# What makes a better nanobody against an archaeal nucleotidyltransferase domain?

The target is a nucleotidyltransferase domain-containing protein from a Thermoproteota archaeon, and the binder is a nanobody of 125 residues. Everything below about structure, contacts or binding comes from a prediction model, so treat it as reasoned guesswork and not as measurement.

Target sequence: MEDIIKPLSSRKEVLFAFLFGSAARGEASSLSDVDIGVFLDPSLSEEDMLEVLMEIASQLKVGIKGDLVLLNKASPSLAFEVIRGRALVVRDERALKEFVHRTLKIYHDRRHYDLRWARRILSR

Starting nanobody sequence: DVQLVESGGGLVNPGGSLRLSCAASGRTFSDYAMGWFRQAPGKEREFVVAIYGSGIRPDAVSLEGRFTISRDNAKNTVYLQINSLRPEDTAVYYCASTPPGVVPLDVGADRYDYWGQGTLVTVSS

A model of the two together, with the target as the first chain:
Amino acid sequence: MEDIIKPLSSRKEVLFAFLFGSAARGEASSLSDVDIGVFLDPSLSEEDMLEVLMEIASQLKVGIKGDLVLLNKASPSLAFEVIRGRALVVRDERALKEFVHRTLKIYHDRRHYDLRWARRILSR
Amino acid sequence: DVQLVESGGGLVNPGGSLRLSCAASGRTFSDYAMGWFRQAPGKEREFVVAIYGSGIRPDAVSLEGRFTISRDNAKNTVYLQINSLRPEDTAVYYCASTPPGVVPLDVGADRYDYWGQGTLVTVSS
Repeated sequence: MEDIIKPLSSRKEVLFAFLFGSAARGEASSLSDVDIGVFLDPSLSEEDMLEVLMEIASQLKVGIKGDLVLLNKASPSLAFEVIRGRALVVRDERALKEFVHRTLKIYHDRRHYDLRWARRILSR
Repeated sequence: DVQLVESGGGLVNPGGSLRLSCAASGRTFSDYAMGWFRQAPGKEREFVVAIYGSGIRPDAVSLEGRFTISRDNAKNTVYLQINSLRPEDTAVYYCASTPPGVVPLDVGADRYDYWGQGTLVTVSS
């Protein structure tokens, strides 16, 4: 884990990062994928964000299977999966709290939207 | 949904050069990693090189520096420049892309969800 955490924690652009998926649930084997969600400084352009992710990936050791996934524009379902994982780096607690609040609010609003859809269909 | 179409393959003499193109249709390239793979007769598909974002990031074991990737975002096209061609470079060359916002940690073909049909490069012996 140190060889994964250090490349993430050494970069000021990384506001927080999570391990998620099967590795976060303790289901890891020697062949398990390592899925890492990374939230970057939102002042960066999307191109710069991808460049930072590529630089982080190059610092990780050869033979790690998995993905780095950008959280700044993650879908609600992906964001919800990520926050149920394990935090690896938290540089900016406020940014993390805002991400969590936004994710849970969107999930709640989506639930309300889904109920309105159902009521409309049934009233026809 | 991304559709990828390779072109530029053909028959070439040893020491020659080719530029392969991979035209993409669909969403913007800034969200995708694009890679080139090749498959020689009787061999498994092998990674050649990839480009991420706006910068070239050779995850390549670029074959002795003879392969160079570039892109033109205005045309949604990625290029593979192949120089100093040798008979062992004879293969079908494929371009491929990842899901948006995803940077693979390894170079396996299983990380790429979208593939072109391939373009054949033949280097005469």

Numbering simply counts along each chain, so the nanobody numbers are not Kabat or IMGT numbers.

In the starting model, two nanobody loops did most of the work. CDR3 lay along a target strand, with backbone hydrogen bonds from the binder's Gly101, Val103 and Leu105 to the target's Leu70, Leu68 and Gly66. The Leu105 side chain sat among target residues Ala57, Leu60, Ile64, Gly66, Asp67 and Leu68, while Val103 covered Leu53 and Met54. Further along CDR3, Arg111 formed salt bridges with the target's Asp33 and Asp67.

CDR2 sat over a target helix. Tyr52 and Arg57 packed against Met54, and Ser54 hydrogen-bonded to Glu51. In CDR1, Asp31 was near the target's Glu46, an awkward pairing of two negative charges.

Each round below edits the best design so far, which I'll call the parent.

## Round 1: Pro104Thr

This edit swapped a CDR3 proline for threonine, and the result was inferior to the parent by a large margin in the score. Pro104 had made only slight contact with the target's Ala57, Gly66 and Asp67, and with Thr104 the model no longer gave a trustworthy placement. So little contact was at stake that the proline may matter more for the loop's shape, since its ring restricts the backbone and threonine does not. The parent was unchanged.

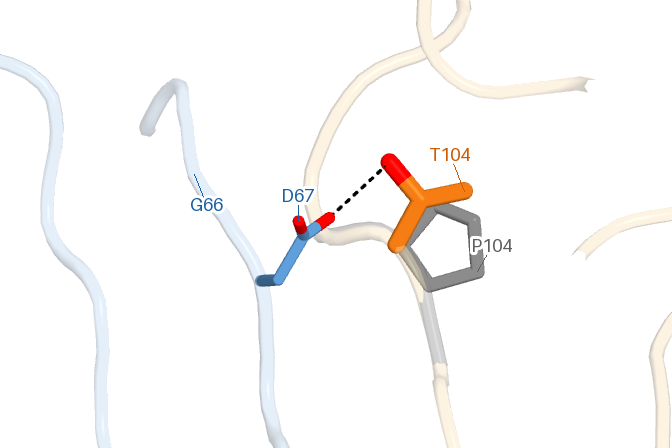
Close-up of Pro104Thr, with the old side chain in gray, the new one in orange, and target residues Gly66 and Asp67 in blue. Only one of the repeated predictions is pictured each time, with dashes for its possible hydrogen bonds; the text goes by what most predictions agree on, which may be fewer bonds.

## Round 2: Pro104Lys

Here the same proline became lysine. The edit is expected to reduce affinity greatly, and the parent stayed in place. Once again the model could not place the binder with confidence. A positive charge near the target's Asp67 might have looked attractive, but it did not rescue the design. Threonine and lysine share little except the lack of proline's ring, which fits the idea that loop shape is what counts here.

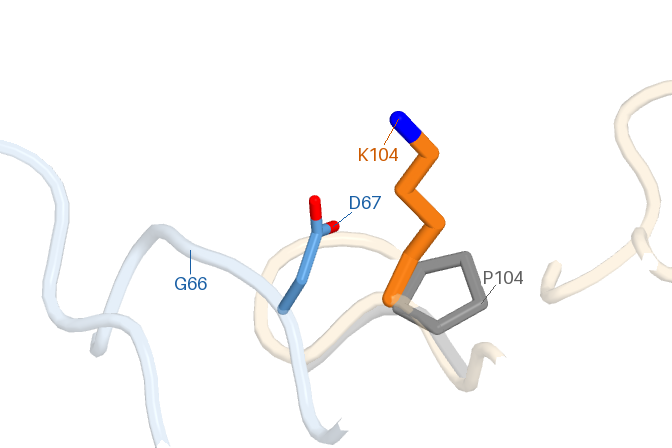
Close-up of Pro104Lys, with target residues Gly66 and Asp67.

## Round 3: Leu105Glu

This edit put a charged side chain where the CDR3 leucine had been. It scored far below the parent, which was kept. Leu105 had the broadest set of contacts in the interface, touching target residues Ala57, Leu60, Ile64, Gly66, Asp67 and Leu68. With Glu105 no dependable pose remained. The likely reason is that a negative charge is poorly suited to a largely greasy pocket that also has the acidic Asp67 at its side.

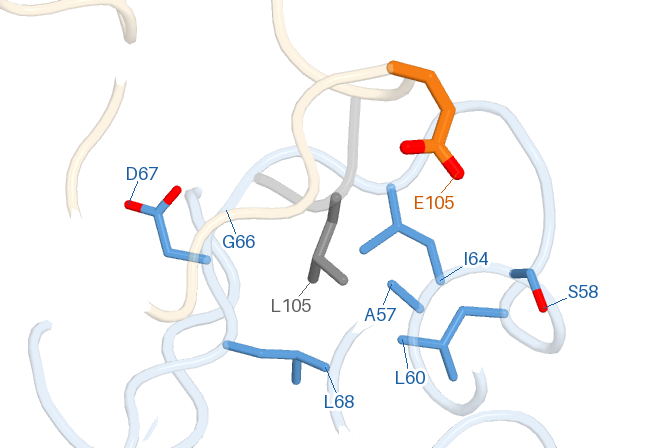
Close-up of Leu105Glu, laid onto the parent's pose, with target residues Ala57, Ser58, Leu60, Ile64, Gly66, Asp67 and Leu68.

## Round 4: Val102Thr and Leu105Ile

Two CDR3 edits arrived together, and the pair was superior to the parent by the score, so it became the new parent. Thr102 packed against the target's Asp67 just as Val102 had. Ile105 stayed against Leu60, Ile64, Gly66, Asp67 and Leu68 and kept the backbone hydrogen bond to Gly66, though it gave up the contact with Ala57. Isoleucine is as greasy as leucine but branches closer to the backbone, which may suit this pocket. The contacts show no obvious gain, however, and this round alone cannot divide the credit between the two edits.

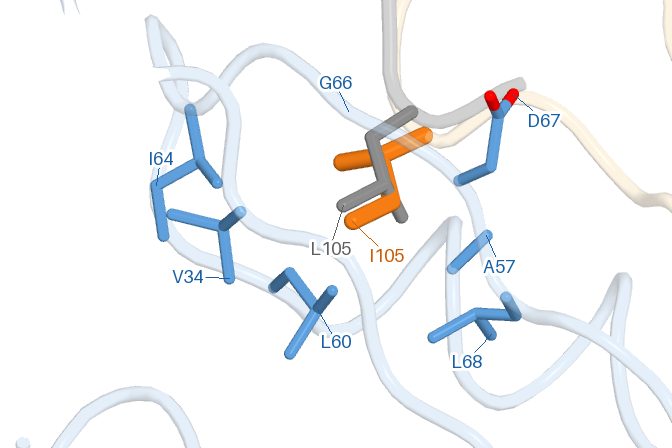
Close-up of Leu105Ile, with target residues Val34, Ala57, Leu60, Ile64, Gly66, Asp67 and Leu68.

## Round 5: Tyr52Ala

In CDR2, a large aromatic residue was cut down to a methyl group. The edit is expected to enhance affinity, and it was carried forward. Tyr52 had packed on the target's Met54; Ala52 touched both Met54 and Leu50. The hydrogen bond from the binder's Ser54 to Glu51 disappeared, yet the design still came out ahead. A plausible reading is that the smaller side chain lets the loop sit better against this greasy stretch of helix.

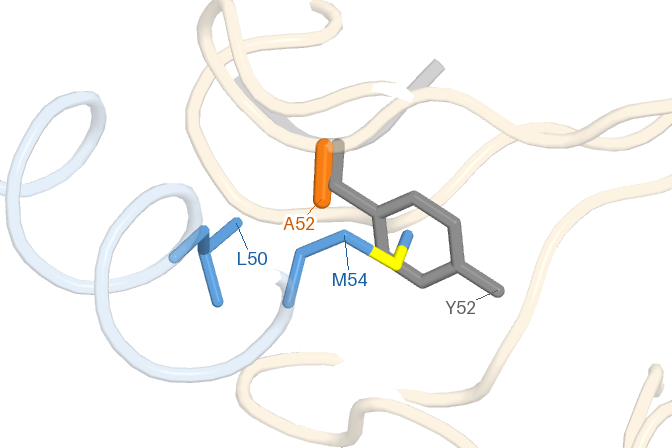
Close-up of Tyr52Ala, with target residues Leu50 and Met54.

## Round 6: Asp31Asn and Gly55Pro

One edit fell in CDR1 and the other in CDR2. Together they scored far below the parent, which remained the design to beat. Asn31 removed the like-charge clash with the target's Glu46 but made only faint contact with Glu46 and Leu50. Pro55 had no lasting contact at all, where Gly55 had lightly touched Glu51 and Met54. Elsewhere, Ser54 regained its hydrogen bond to Glu51 and Ile56 reached Met54, while Arg57 let go of Met54.

That mixed balance does not account for so large a drop. Proline's stiffness in a loop that had a flexible glycine is one suspect, but the two edits were not separated.

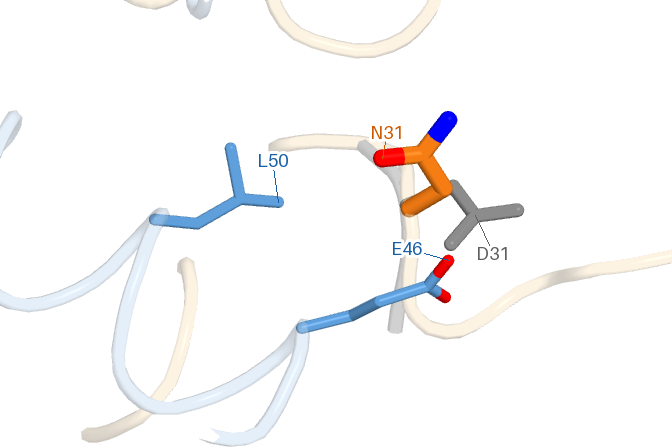
Close-up of Asp31Asn, with target residues Glu46 and Leu50.

## Round 7: Gly53Phe and Arg111Val

This round paired a bulky aromatic in CDR2 with the loss of a positive charge in CDR3. The double edit was inferior by a wide margin in the score, and the parent stood. Gly53 had only brushed the target's Glu47, Leu50 and Glu51, whereas Arg111 had held salt bridges to Asp33 and Asp67 and packed on Gly66. The model gave no reliable pose for the variant. Valine cannot offer the two aspartates a charge partner, which may explain much of the loss, but Phe53 could also be to blame.

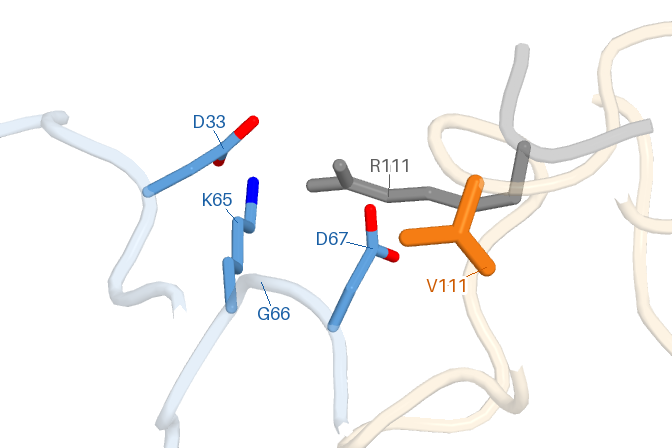
Close-up of Arg111Val, with target residues Asp33, Lys65, Gly66 and Asp67.

## Round 8: Arg111Leu

This time Arg111 was edited alone, to leucine. Affinity is expected to be reduced severely, and the parent was retained. The predicted placement fell apart here too. Leucine is larger than valine but equally uncharged, so its failure points to the positive charge facing Asp33 and Asp67 as the feature that matters. It also shows that losing Arg111 is enough to sink the design without any help from position 53.

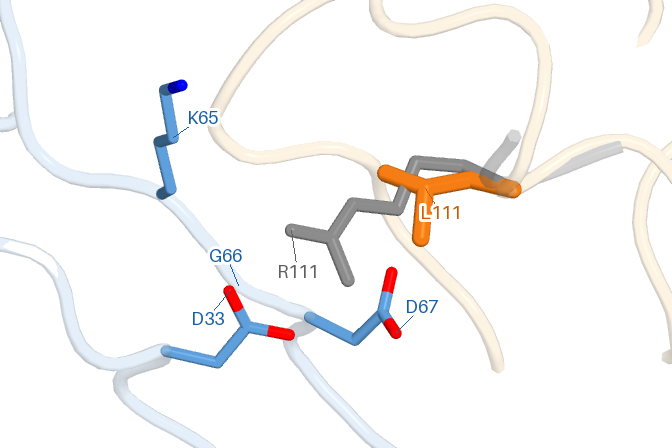
Close-up of Arg111Leu, laid onto the parent's pose, with target residues Asp33, Lys65, Gly66 and Asp67.

## Round 9: Ser54Gly and Gly55Arg

Two neighbouring CDR2 residues changed at once: the serine became glycine and the glycine became arginine. The pair scored above the parent and replaced it. Gly54 made a backbone hydrogen bond to the target's Glu51, which Ser54 had only lightly touched. Arg55 packed on Glu51, Met54 and Glu55, far more than Gly55 had managed. The binder's framework Arg71 also gained a salt bridge with Glu47. A long, positively charged side chain seems a natural match for this acidic helix, although the two edits cannot be credited separately.

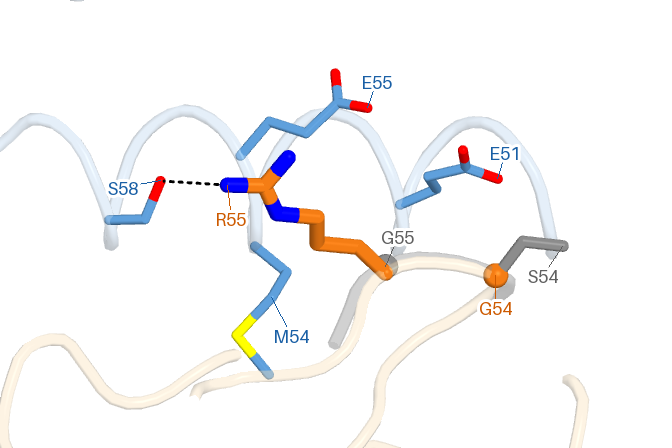
Close-up of Ser54Gly and Gly55Arg, with target residues Glu51, Met54, Glu55 and Ser58.

## Round 10: Tyr32Arg

A CDR1 tyrosine became arginine, and by the score the result was superior to the parent, whose place it took. The direct contacts say little about why: Tyr32 had grazed the target's Leu50, and Arg32 did no more. The neighbouring Asp31 did now pack on Glu46. A general attraction between the added positive charge and the acidic helix is possible, but that is an inference and not something the contacts show.

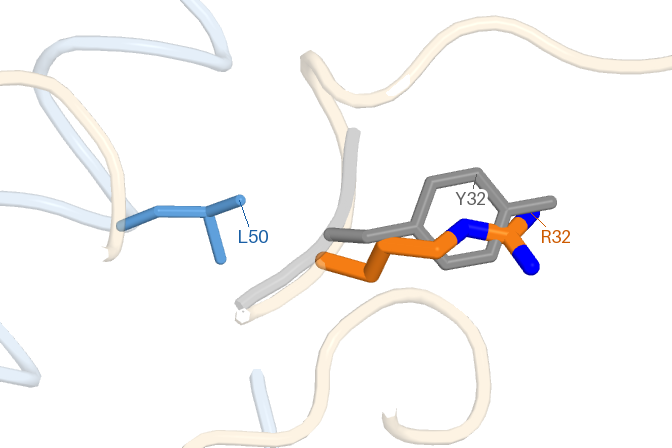
Close-up of Tyr32Arg, with target residue Leu50.

## Round 11: Asp106Ser

This CDR3 edit traded an acid for a small polar residue. It scored level with the parent, which was kept. Asp106 had packed on the target's Lys65 and hydrogen-bonded to the backbone of Gly66. Ser106 had only light contact with Val62, Ile64 and Gly66. Losing those interactions cost nothing noticeable, so they probably contribute little to the predicted binding.

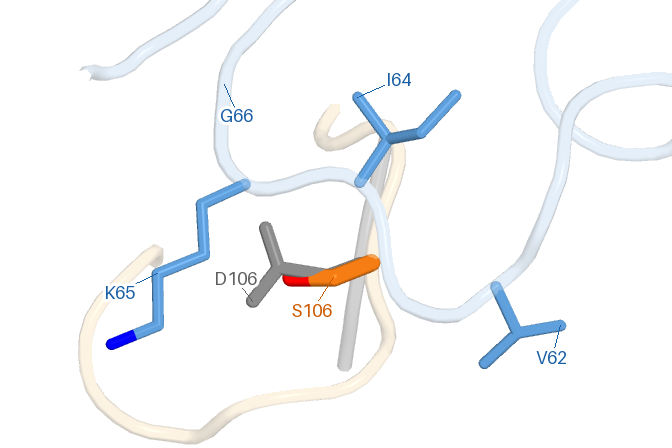
Close-up of Asp106Ser, with target residues Val62, Ile64, Lys65 and Gly66.

## Round 12: Ala50Ser

At the base of CDR2, alanine became serine. No real change in affinity is expected, and the parent held its place. Both side chains touched the target's Met54 only slightly. They are also close in size, which probably explains why the swap was neutral.

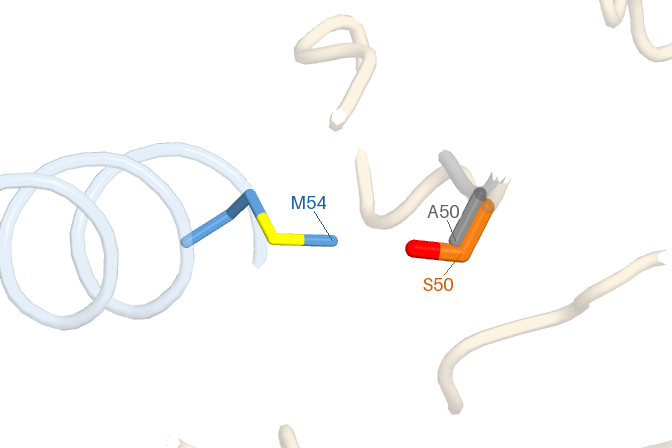
Close-up of Ala50Ser, with target residue Met54.

## Round 13: Ala52Asn and Val103Trp

One edit placed a polar side chain in CDR2, and the other placed a very large aromatic in CDR3. The combination was far inferior by the score, so the parent carried on. Ala52 had packed on the target's Leu50 and Met54, and Val103 on Leu53 and Met54 while pairing with the backbone of Leu68. No convincing pose survived. Tryptophan may simply be too big for the space valine filled, but asparagine against greasy residues could also have hurt.

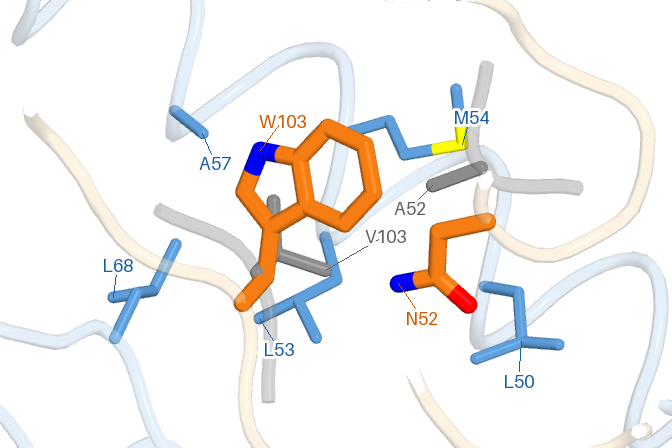
Close-up of Ala52Asn and Val103Trp, with target residues Leu50, Leu53, Met54, Ala57 and Leu68.

## Round 14: Asp31Ser and Arg55Trp

These edits removed a negative charge from CDR1 and a positive one from CDR2. The score put the variant about even with the parent, which stayed. Ser31 still packed on the target's Glu46, now without the like-charge conflict. Trp55 still covered Glu51, Met54 and Glu55, but the hydrogen bond from Arg55 to Ser58 was gone. So were Arg71's salt bridge with Glu47 and Asp106's bond to the backbone of Gly66, while Arg111 gained a bond to that same backbone. Trp55's broad surface may make up for the missing charge, though the relief at position 31 could be hiding a cost.

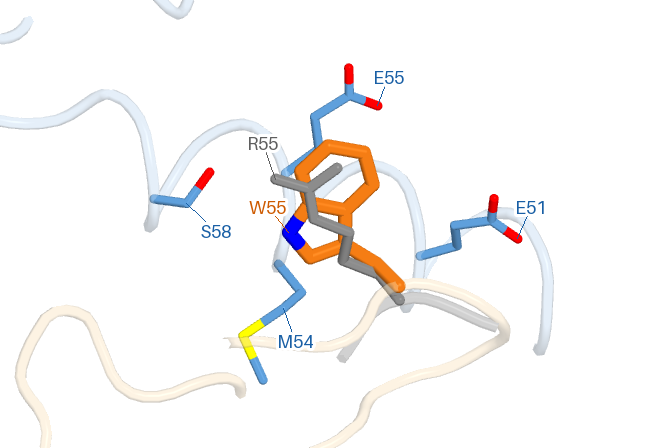
Close-up of Arg55Trp, with target residues Glu51, Met54, Glu55 and Ser58.

## Round 15: Ala50Phe and Gly54Asn

Both edits enlarged side chains in CDR2. Together they are expected to reduce affinity sharply, and the parent was not displaced. Locally the contacts looked richer: Phe50 packed on the target's Met54, and Asn54 added a hydrogen bond to Glu51 beside the existing backbone one. Against that, Asp31 lost its packing on Glu46 and Arg71 its salt bridge with Glu47. The same salt bridge vanished in the previous round without harm, so it is a weak explanation. The added bulk may have pushed the loop out of place, but the contacts do not settle it.

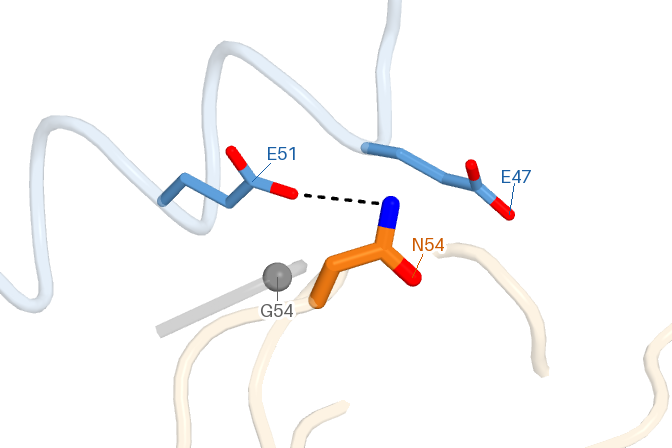
Close-up of Gly54Asn, with target residues Glu47 and Glu51.

## Round 16: Thr102Val

This edit returned position 102 to the valine of the starting design. It scored much the same as the parent, which was kept. Either residue packed on the target's Asp67. The two are similar in size, and the difference in polarity seems not to matter here. This also suggests that Leu105Ile brought most of the benefit in round 4, though the surrounding design had changed by then.

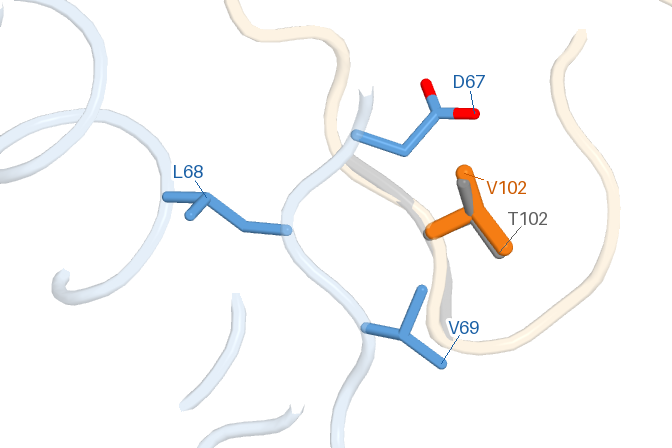
Close-up of Thr102Val, with target residues Asp67, Leu68 and Val69.

## The best design

The best design was the one from round 10, and it scored far above the starting nanobody. It carries Tyr32Arg, Tyr52Ala, Ser54Gly, Gly55Arg, Val102Thr and Leu105Ile, and its predicted interface is confident.

Final nanobody sequence: DVQLVESGGGLVNPGGSLRLSCAASGRTFSDRAMGWFRQAPGKEREFVVAIAGGRIRPDAVSLEGRFTISRDNAKNTVYLQINSLRPEDTAVYYCASTPPGTVPIDVGADRYDYWGQGTLVTVSS

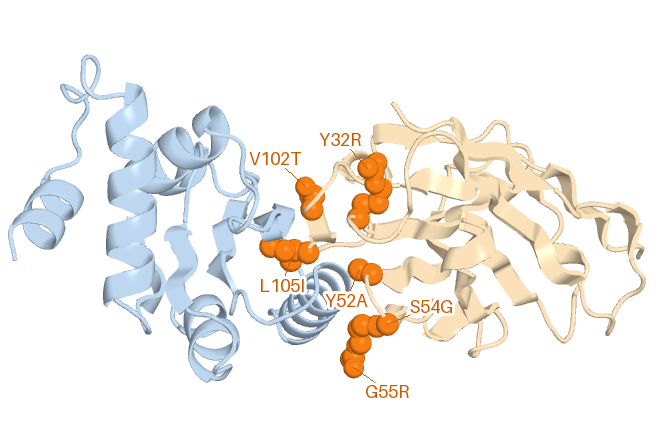
The whole final complex, with the target in pale blue, the nanobody in pale orange, and the side chains that differ from the start shown as orange spheres.

## What this target wants from a binder

The predictions favor a CDR3 that pairs with the target's strand at Gly66, Leu68 and Leu70 and fills the pocket beside it. Position 105 needs a greasy, medium-sized side chain; isoleucine looks best and glutamate looks ruinous. Position 111 needs arginine to face Asp33 and Asp67, since neither uncharged replacement held up. Position 104 is best left as proline. Valine at 103 fits well against Leu53 and Met54, and tryptophan there is a risk, though it was seen only alongside another edit.

Over the helix, the predictions favor a small residue at 52 against Leu50 and Met54. At 55 they favor a long or broad side chain that covers Glu51, Met54 and Glu55; arginine did well as part of a pair, and tryptophan appeared comparable. Glycine at 54 came with the same gain as Arg55. Arginine at 32 helps for reasons the contacts leave unclear. Proline at 55 and phenylalanine at 50 or 53 are best avoided, with the caution that each failed in company.

Positions 50, 102 and 106 tolerate modest swaps, so they offer freedom for other needs but little expected gain. The broader lesson is to match positive charge to the acidic patches, keep the pocket greasy, and be wary of bulk where a small residue already fits.